Biochemist: What surface does the binder cover on this target, a restriction endonuclease type IV Mrr domain-containing protein?

The target sequence is MQEFKVERIIKEWFKKRGYIVEEEFLGPGGNKIDMRARKNQEQWIVEAKGDYDRNTAQYQVNFDTGIGQLVKSISTVNENISYAICIPFTRTEQHKRLSYRLILPKYSESIVFERLNINLILIRDDRSVEVVESKNVRKFLKNLKKSQKS

The starting binder is MDLSLEEVRRRLAAAGHPLLSLPADATEDEFYSALMDAKELAYVMEAVRSGESSEEARRRFARQADRILAELRASSS

Computed backbone of the complex, before any changes:
Amino acid sequence: MQEFKVERIIKEWFKKRGYIVEEEFLGPGGNKIDMRARKNQEQWIVEAKGDYDRNTAQYQVNFDTGIGQLVKSISTVNENISYAICIPFTRTEQHKRLSYRLILPKYSESIVFERLNINLILIRDDRSVEVVESKNVRKFLKNLKKSQKS
Amino acid sequence: MDLSLEEVRRRLAAAGHPLLSLPADATEDEFYSALMDAKELAYVMEAVRSGESSEEARRRFARQADRILAELRASSS
């Protein structure tokens, strides 16, 4: 799934849930941010990354770059600001194609997602949206790692 | 020496993102040090992508670093 489609899907998903969506805005310290979604006092800051069909190393670089872009934008740790990286993510564990499923298990021991309120937003094959909340990311990645070793 | 975008990408791919590699038993000082390292790396990547000097980006970040760290620590307490 190309990145522009990931962006479109997540933008529409937030809009349908009553959020006001802003794109390419300047955050604290003049940092460009791909997307901000706001509703009442809640705020989401989202970085979207698409598929890359060339090699596994490029998937890791895309994910790590996305996290770096979010981290650049974090000026405070606040329960009302949710950060997210949004990626295409198949429901099946079958390894027919390269995907973020191959690189994510290496981060199964990280505390970073829960400490910085960084969520995973998964775009499934049917274009449905699943949110892995920051407090559950480590458990999700550990389960993913176990399923790949079996 | 200034780092190219290709070199930064290669280092991320080879070592993993410093922050994401931080273990669950990391101390508060280790956590904030890794967080500041990750922020600096993101500034350097952006500067190189825009054709700016990575050395200038590091200096610009350094001028803000104490304020950024203080705000992060205050928001977490």

Structural biologist: A mostly helical face, with hydrophobic side chains among charged and polar ones, bordered by loops. Every structure and binding outcome here is computed rather than measured. Each design makes substitutions in the current lead, initially the starting binder, and is compared with it.

Biochemist: What is the binding consequence of glutamine in place of Leu19 and tyrosine in place of Leu20?

Structural biologist: Greatly reduced predicted binding, with no reliable pose. These first-helix leucines cover hydrophobic target residues: Leu19 meets Val71 and Val112, and Leu20 meets Phe63, Ile67 and Phe113. Polar groups probably suit that patch poorly.

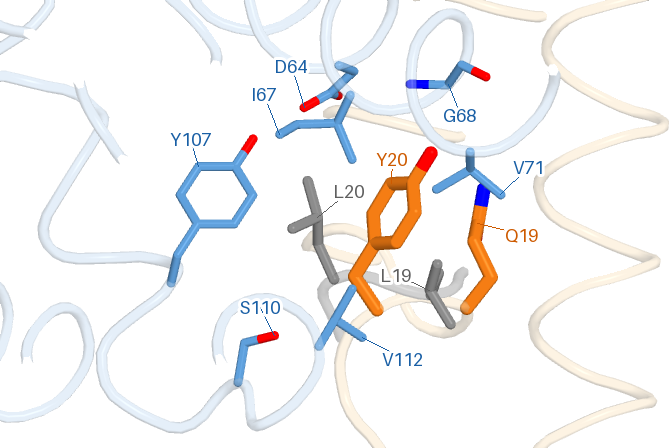
Binder substitutions Gln19 and Tyr20 near target Ile67, Val71 and Val112, with old side chains gray, new ones orange and target residues blue. In every panel, a dashed line is a polar contact in that particular model; only those that persist from model to model count as bonds in the text.

Biochemist: Is lysine in place of Arg9, tyrosine in place of Glu28, glutamate in place of Lys39 and isoleucine in place of Ser75 an upgrade?

Structural biologist: No, a large predicted downgrade, again without a trustworthy pose. Glutamate cannot donate Lys39's hydrogen bonds to the target backbone at Val71, Lys72 and Ile74, nor can tyrosine reproduce Glu28's salt bridge to target Arg115. Either could matter.

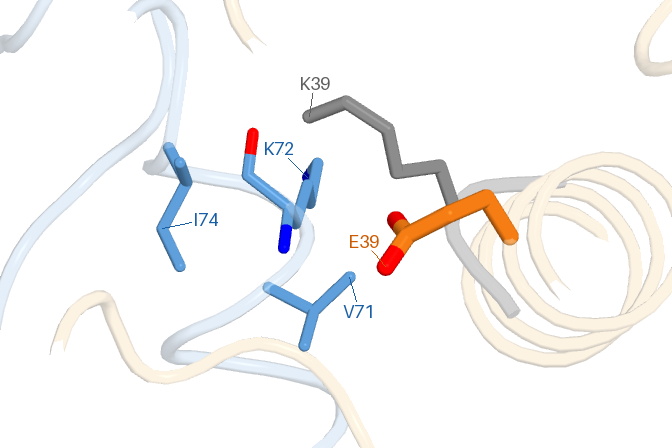
Glutamate in place of Lys39, laid onto the earlier pose beside target Val71, Lys72 and Ile74.

Biochemist: Is the binder improved by aspartate in place of Glu28 and tyrosine in place of Phe31?

Structural biologist: It appears not; predicted binding holds steady. These second-helix substitutions preserve their chemistry: the acid still pairs with target Arg115, and the ring still lies against Arg115 and Leu116.

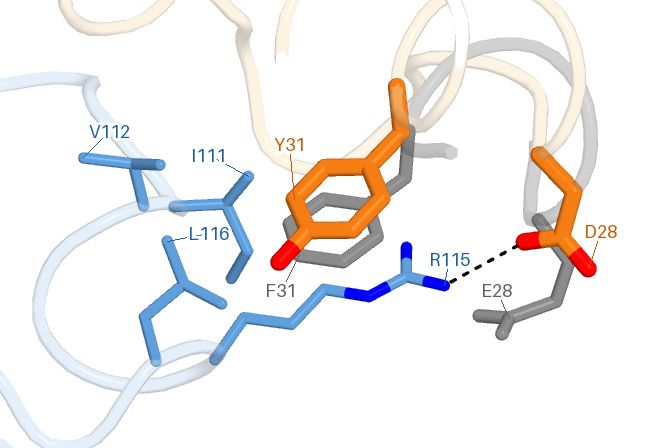
Binder substitutions Asp28 and Tyr31 near target Arg115 and Leu116.

Biochemist: What affinity change is expected from lysine in place of Ala13?

Structural biologist: None to speak of is predicted. The longer side chain turns a glancing touch into packing against target Ala57 and Val61, apparently to little benefit.

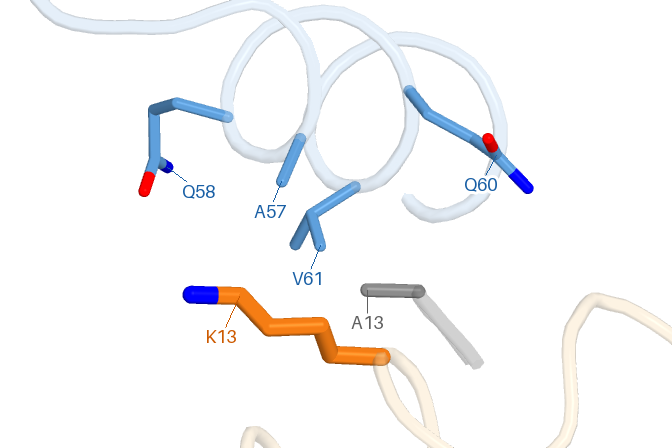
Lysine in place of Ala13 near target Ala57 and Val61.

Biochemist: Summarise the effect of aspartate in place of Glu46 and arginine in place of Ser75.

Structural biologist: Enhanced binding is predicted, making this the current lead. Glu46 only grazes target Lys72, whereas the shorter aspartate forms a salt bridge with it. Arg75 gives up serine's contacts with target Thr76 and Val77. The bridge plausibly helps, but the substitutions are not separated.

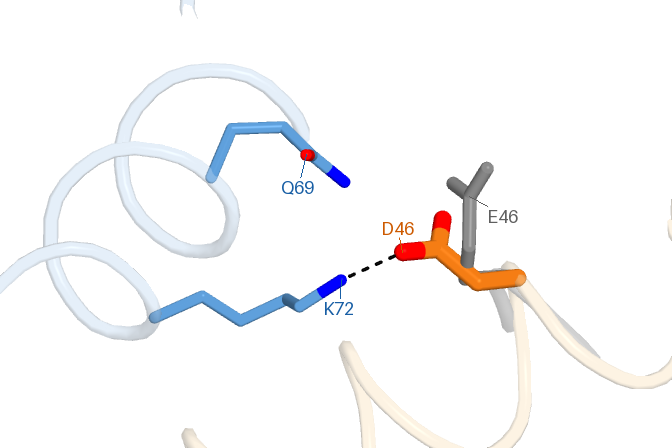
Aspartate in place of Glu46 near target Gln69 and Lys72.

Biochemist: Is threonine in place of Pro23 an upgrade?

Structural biologist: Yes, a predicted upgrade, and it carries forward. In the loop after the binder's first helix, proline skims target Glu109, while threonine rests against it. A less constrained backbone may let the loop settle closer.

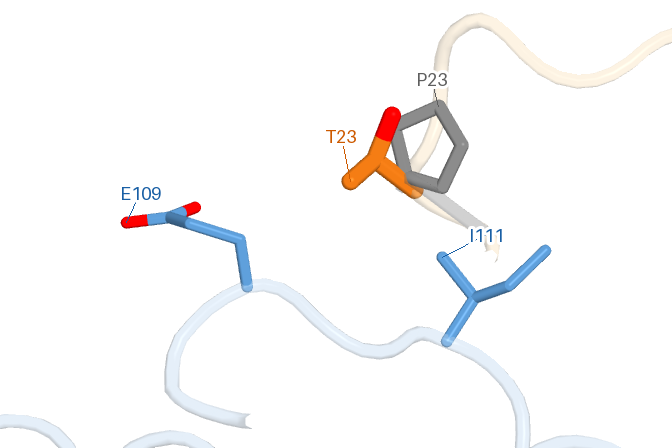
Threonine in place of Pro23 near target Glu109 and Ile111.

Biochemist: Do phenylalanine in place of Leu20 and proline in place of Asp46 improve the binder?

Structural biologist: It appears not; predicted binding worsens sharply. The pose shifts, Phe20 keeps only target Tyr107 from leucine's contacts, and the bridge to target Lys72 disappears. Proline may also distort the binder's second helix.

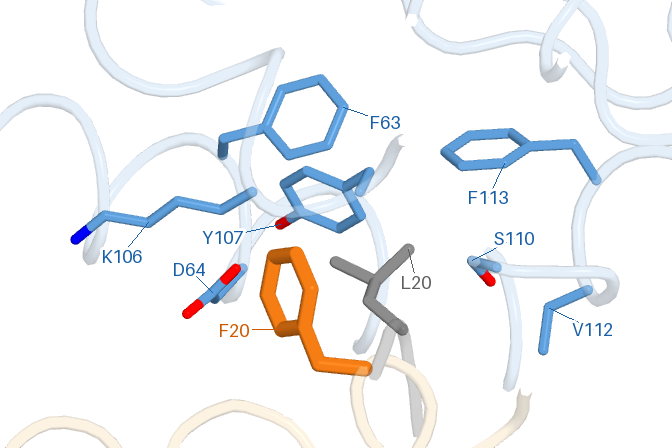
Phenylalanine in place of Leu20 near target Phe63, Tyr107 and Phe113.

Biochemist: What is expected from glutamate in place of His17, threonine in place of Ser21, proline in place of Thr23 and glutamate in place of Asp46?

Structural biologist: A decrease in predicted affinity. Glu17 trades histidine's hydrogen bond to target Tyr107 for a bridge to Lys106, but sits near the like-charged Asp64. Thr21 gains packing on target Tyr107, while the reversions at binder positions 23 and 46 surrender the Glu109 contact and Lys72 bridge.

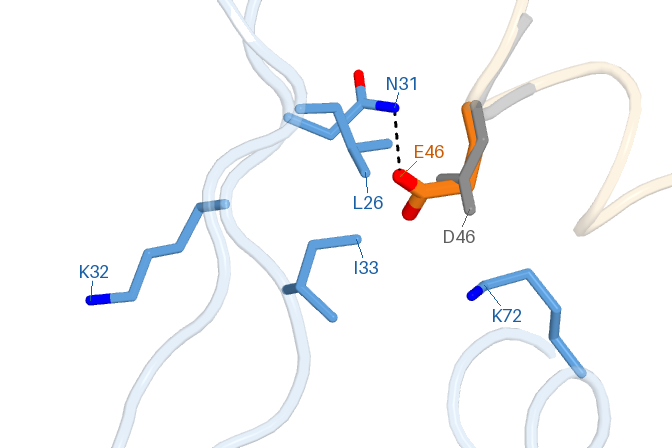
Glutamate in place of Asp46 near target Asn31 and Lys72.

Biochemist: What follows from asparagine in place of Gly16 and arginine in place of Glu28?

Structural biologist: Reduced predicted binding. Asn16 adds a hydrogen bond to the backbone of target Asp64, but Arg28 loses the bridge to target Arg115. That charge reversal may outweigh the gain.

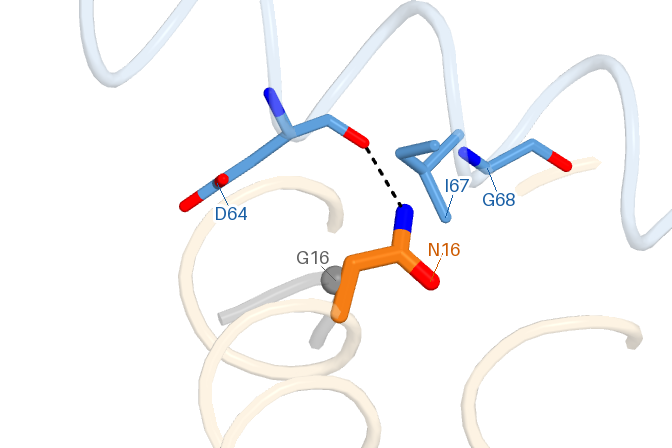
Asparagine in place of Gly16 near target Asp64, Ile67 and Gly68.

Biochemist: Is tryptophan in place of both Glu28 and Ala38 an upgrade?

Structural biologist: No, a steep predicted downgrade. Trp28 leans on target Arg115 without pairing charges. Trp38 presses against target Ile67, Gly68 and Val71, where alanine makes little contact, and binder Lys39 loses its hydrogen bond to target Lys72. The bulk may crowd the helices.

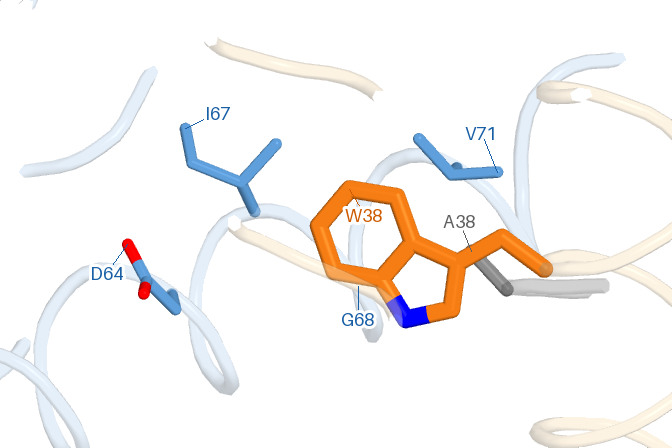
Tryptophan in place of Ala38 near target Ile67, Gly68 and Val71.

Biochemist: Is the binder improved by methionine in place of Thr23, tryptophan in place of Leu35, asparagine in place of Ala47 and tyrosine in place of Arg75?

Structural biologist: It appears not; predicted binding falls so far that no dependable pose emerges. Leu35 fits against target Val71 and Leu116, where tryptophan may be too large, though any of these substitutions could contribute.

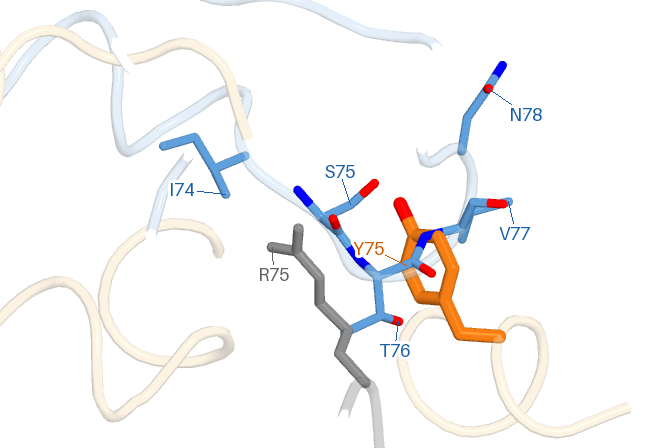
Tyrosine in place of Arg75, laid onto the earlier pose beside target Thr76 and Val77.

Biochemist: How should affinity change with arginine in place of Met45?

Structural biologist: No appreciable change is predicted. Methionine lies against target Gln69 and arginine merely brushes it, suggesting this contact matters little.

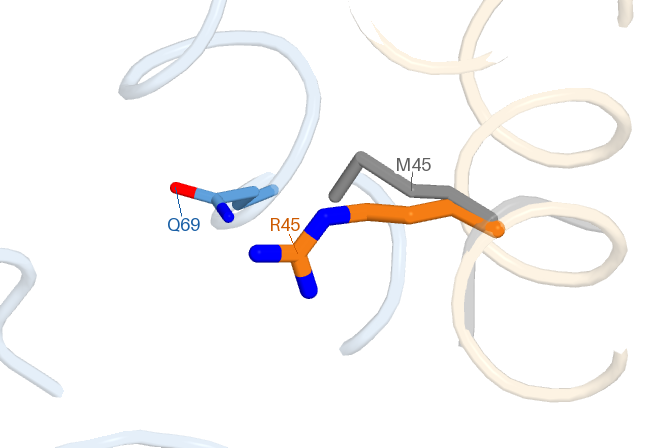
Arginine in place of Met45 beside target Gln69.

Biochemist: Summarise the consequence of aspartate in place of Leu20.

Structural biologist: Greatly reduced predicted binding. Aspartate bridges to target Lys106 but abandons Phe63, Ile67, Phe113 and the hydrogen bond to Ser110. A salt bridge seems a poor exchange for that hydrophobic packing.

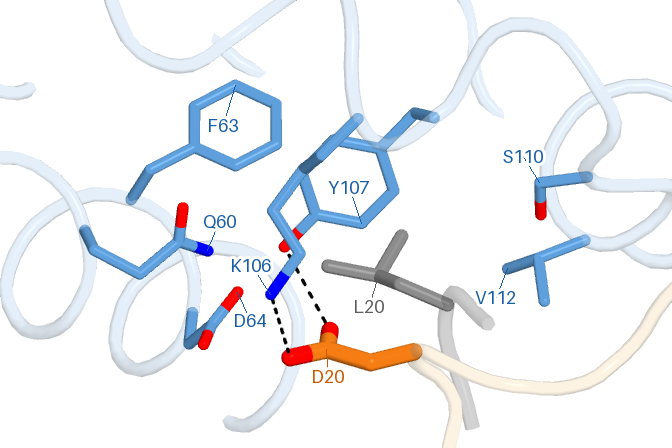
Aspartate in place of Leu20 near target Phe63, Lys106 and Tyr107.

Biochemist: Is isoleucine in place of Leu12, with aspartate in place of Glu28, an upgrade?

Structural biologist: No, a predicted downgrade. Asp28 keeps the bridge to target Arg115, but Ile12 loses leucine's packing on target Thr65 and Gly68. Since Asp28 is tolerated in an earlier design, suspicion falls on isoleucine's different branching.

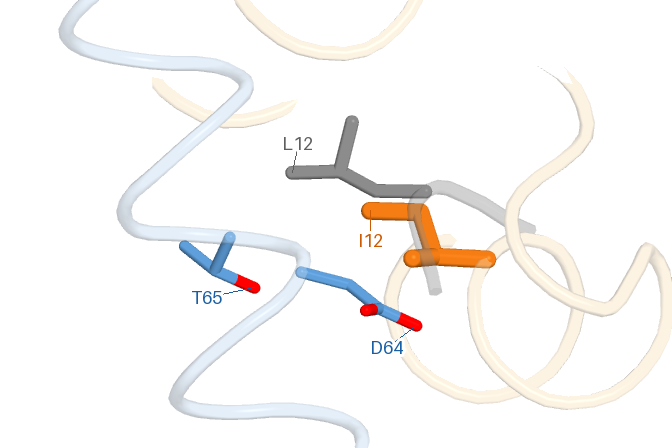
Isoleucine in place of Leu12 near target Asp64 and Thr65, with the old binder laid onto the new pose.

Biochemist: Does glutamate in place of Leu72 improve the binder?

Structural biologist: It appears not; predicted binding worsens. This third-helix leucine sits against target Ser75 and Thr76, while glutamate scarcely engages that loop. Binder Lys39 also loses a hydrogen bond, so the charge may disturb its surroundings.

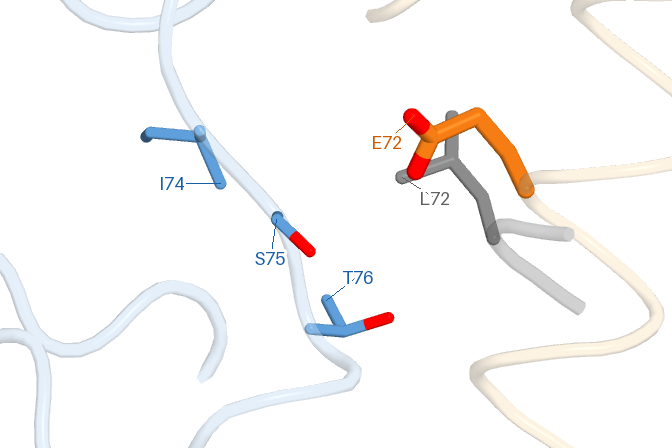
Glutamate in place of Leu72 near target Ile74, Ser75 and Thr76.

Biochemist: What is expected from leucine in place of His17, glutamate in place of Ala38, leucine in place of Arg49 and isoleucine in place of Arg75?

Structural biologist: A decrease in predicted affinity. Glu38 gains a hydrogen bond to target Gly68, but Leu17 loses the one to Tyr107, Ile75 slips off Thr76, and Leu49 finds no lasting partner. The blame cannot be apportioned.

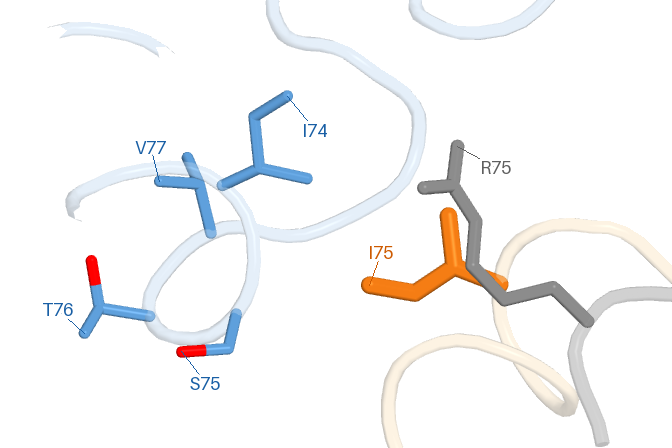
Isoleucine in place of Arg75 near target Ile74, Ser75, Thr76 and Val77.

Biochemist: What follows from isoleucine in place of Leu12, serine in place of Ala24, glutamate in place of Phe31 and serine in place of Ala47?

Structural biologist: Much weaker predicted binding. The pose moves, taking Ile12 toward target Gln60 and Val61, while the serines add little. Glu31 loses the ring's packing on target Arg115 and Leu116, and binder Glu28's bridge breaks. Losing the aromatic ring is a plausible cause.

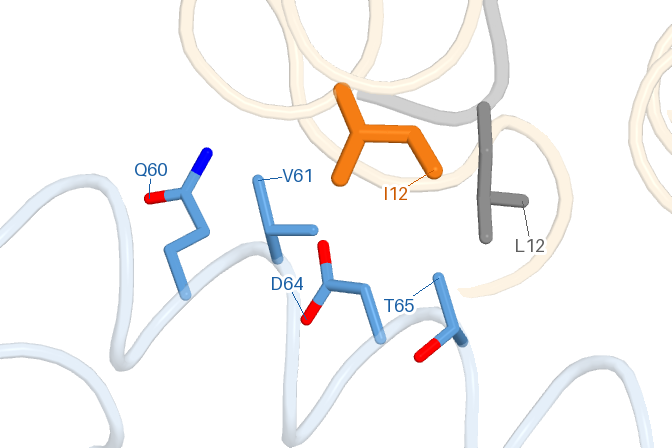
Isoleucine in place of Leu12 near target Gln60, Val61 and Asp64, with the old binder laid onto the new pose.

Biochemist: Is phenylalanine in place of Leu20, alone, an upgrade?

Structural biologist: No, a predicted downgrade. The ring reaches target Val71, Val112 and Ile118 but leaves Phe63. Broader contact does not help, so leucine's shape probably fits better.

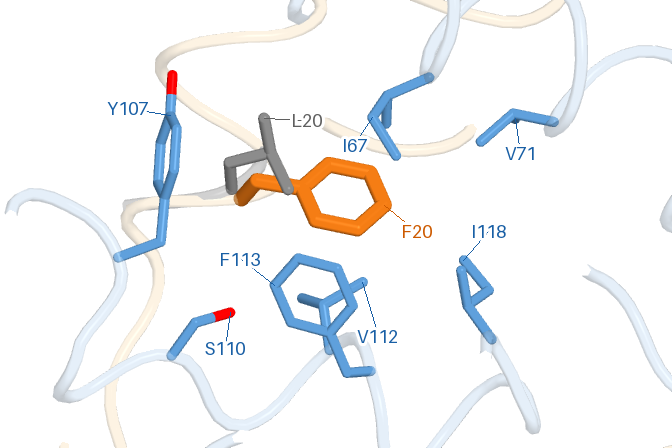
Phenylalanine in place of Leu20 near target Ile67, Val71, Val112, Phe113 and Ile118.

Biochemist: Is the binder improved by glutamate in place of both Arg9 and Ala24, and arginine in place of both Met45 and Ser50?

Structural biologist: It appears so; predicted binding strengthens, and this becomes the current lead. Unlike alanine, Glu24 settles against target Ile111 and bridges to Arg138. Glu9 and Arg50 hardly reach the target, and Arg45, which makes no difference alone, retains the Gln69 contact. Glu24 is the likeliest contributor, though it is not isolated.

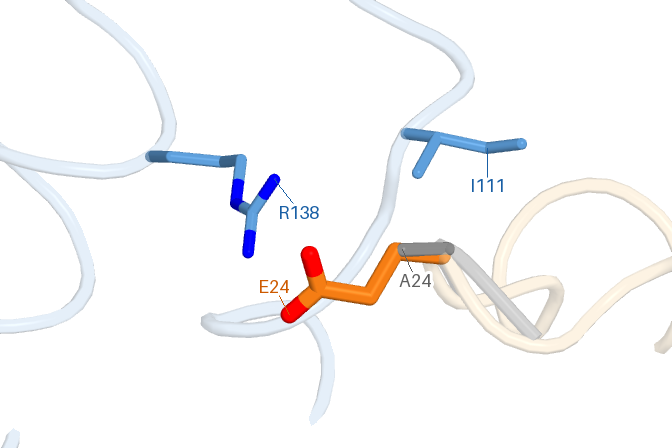
Glutamate in place of Ala24 near target Ile111 and Arg138.

Biochemist: Which design is best overall?

Structural biologist: That last one, predicted to bind far better than the start, with a confidently modelled interface. It carries Glu9, Thr23, Glu24, Arg45, Asp46, Arg50 and Arg75.

Its sequence is MDLSLEEVERRLAAAGHPLLSLTEDATEDEFYSALMDAKELAYVRDAVRRGESSEEARRRFARQADRILAELRARSS

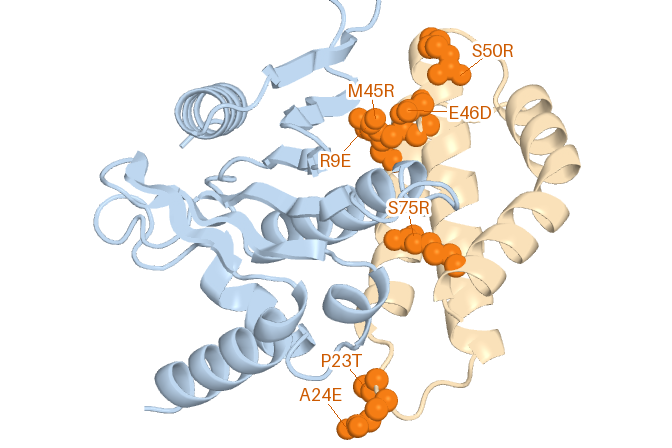
The final complex, with the target pale blue, the binder pale orange and side chains differing from the start as orange spheres.

Biochemist: So what does this target want from a binder?

Structural biologist: The predictions favor a closely fitted hydrophobic center. Leucine at binder position 20, against target Phe63, Ile67 and Phe113, has the clearest support. The best design also keeps leucines at 12, 19, 35 and 72 and an aromatic ring at 31.

Around that center, they favor threonine at binder position 23 and acids at 24, 28 and 46, facing target Arg138, Arg115 and Lys72 respectively. Binder His17 and Lys39 supply hydrogen bonds, though their roles and those of the acids are inferred from combined substitutions. Positions 13 and 45 tolerate long basic side chains.

The predictions argue against charge or extra bulk at binder position 20 and glutamate at 72, and more tentatively against losing the acid at 28, proline at 46, and tryptophan at 35 or 38.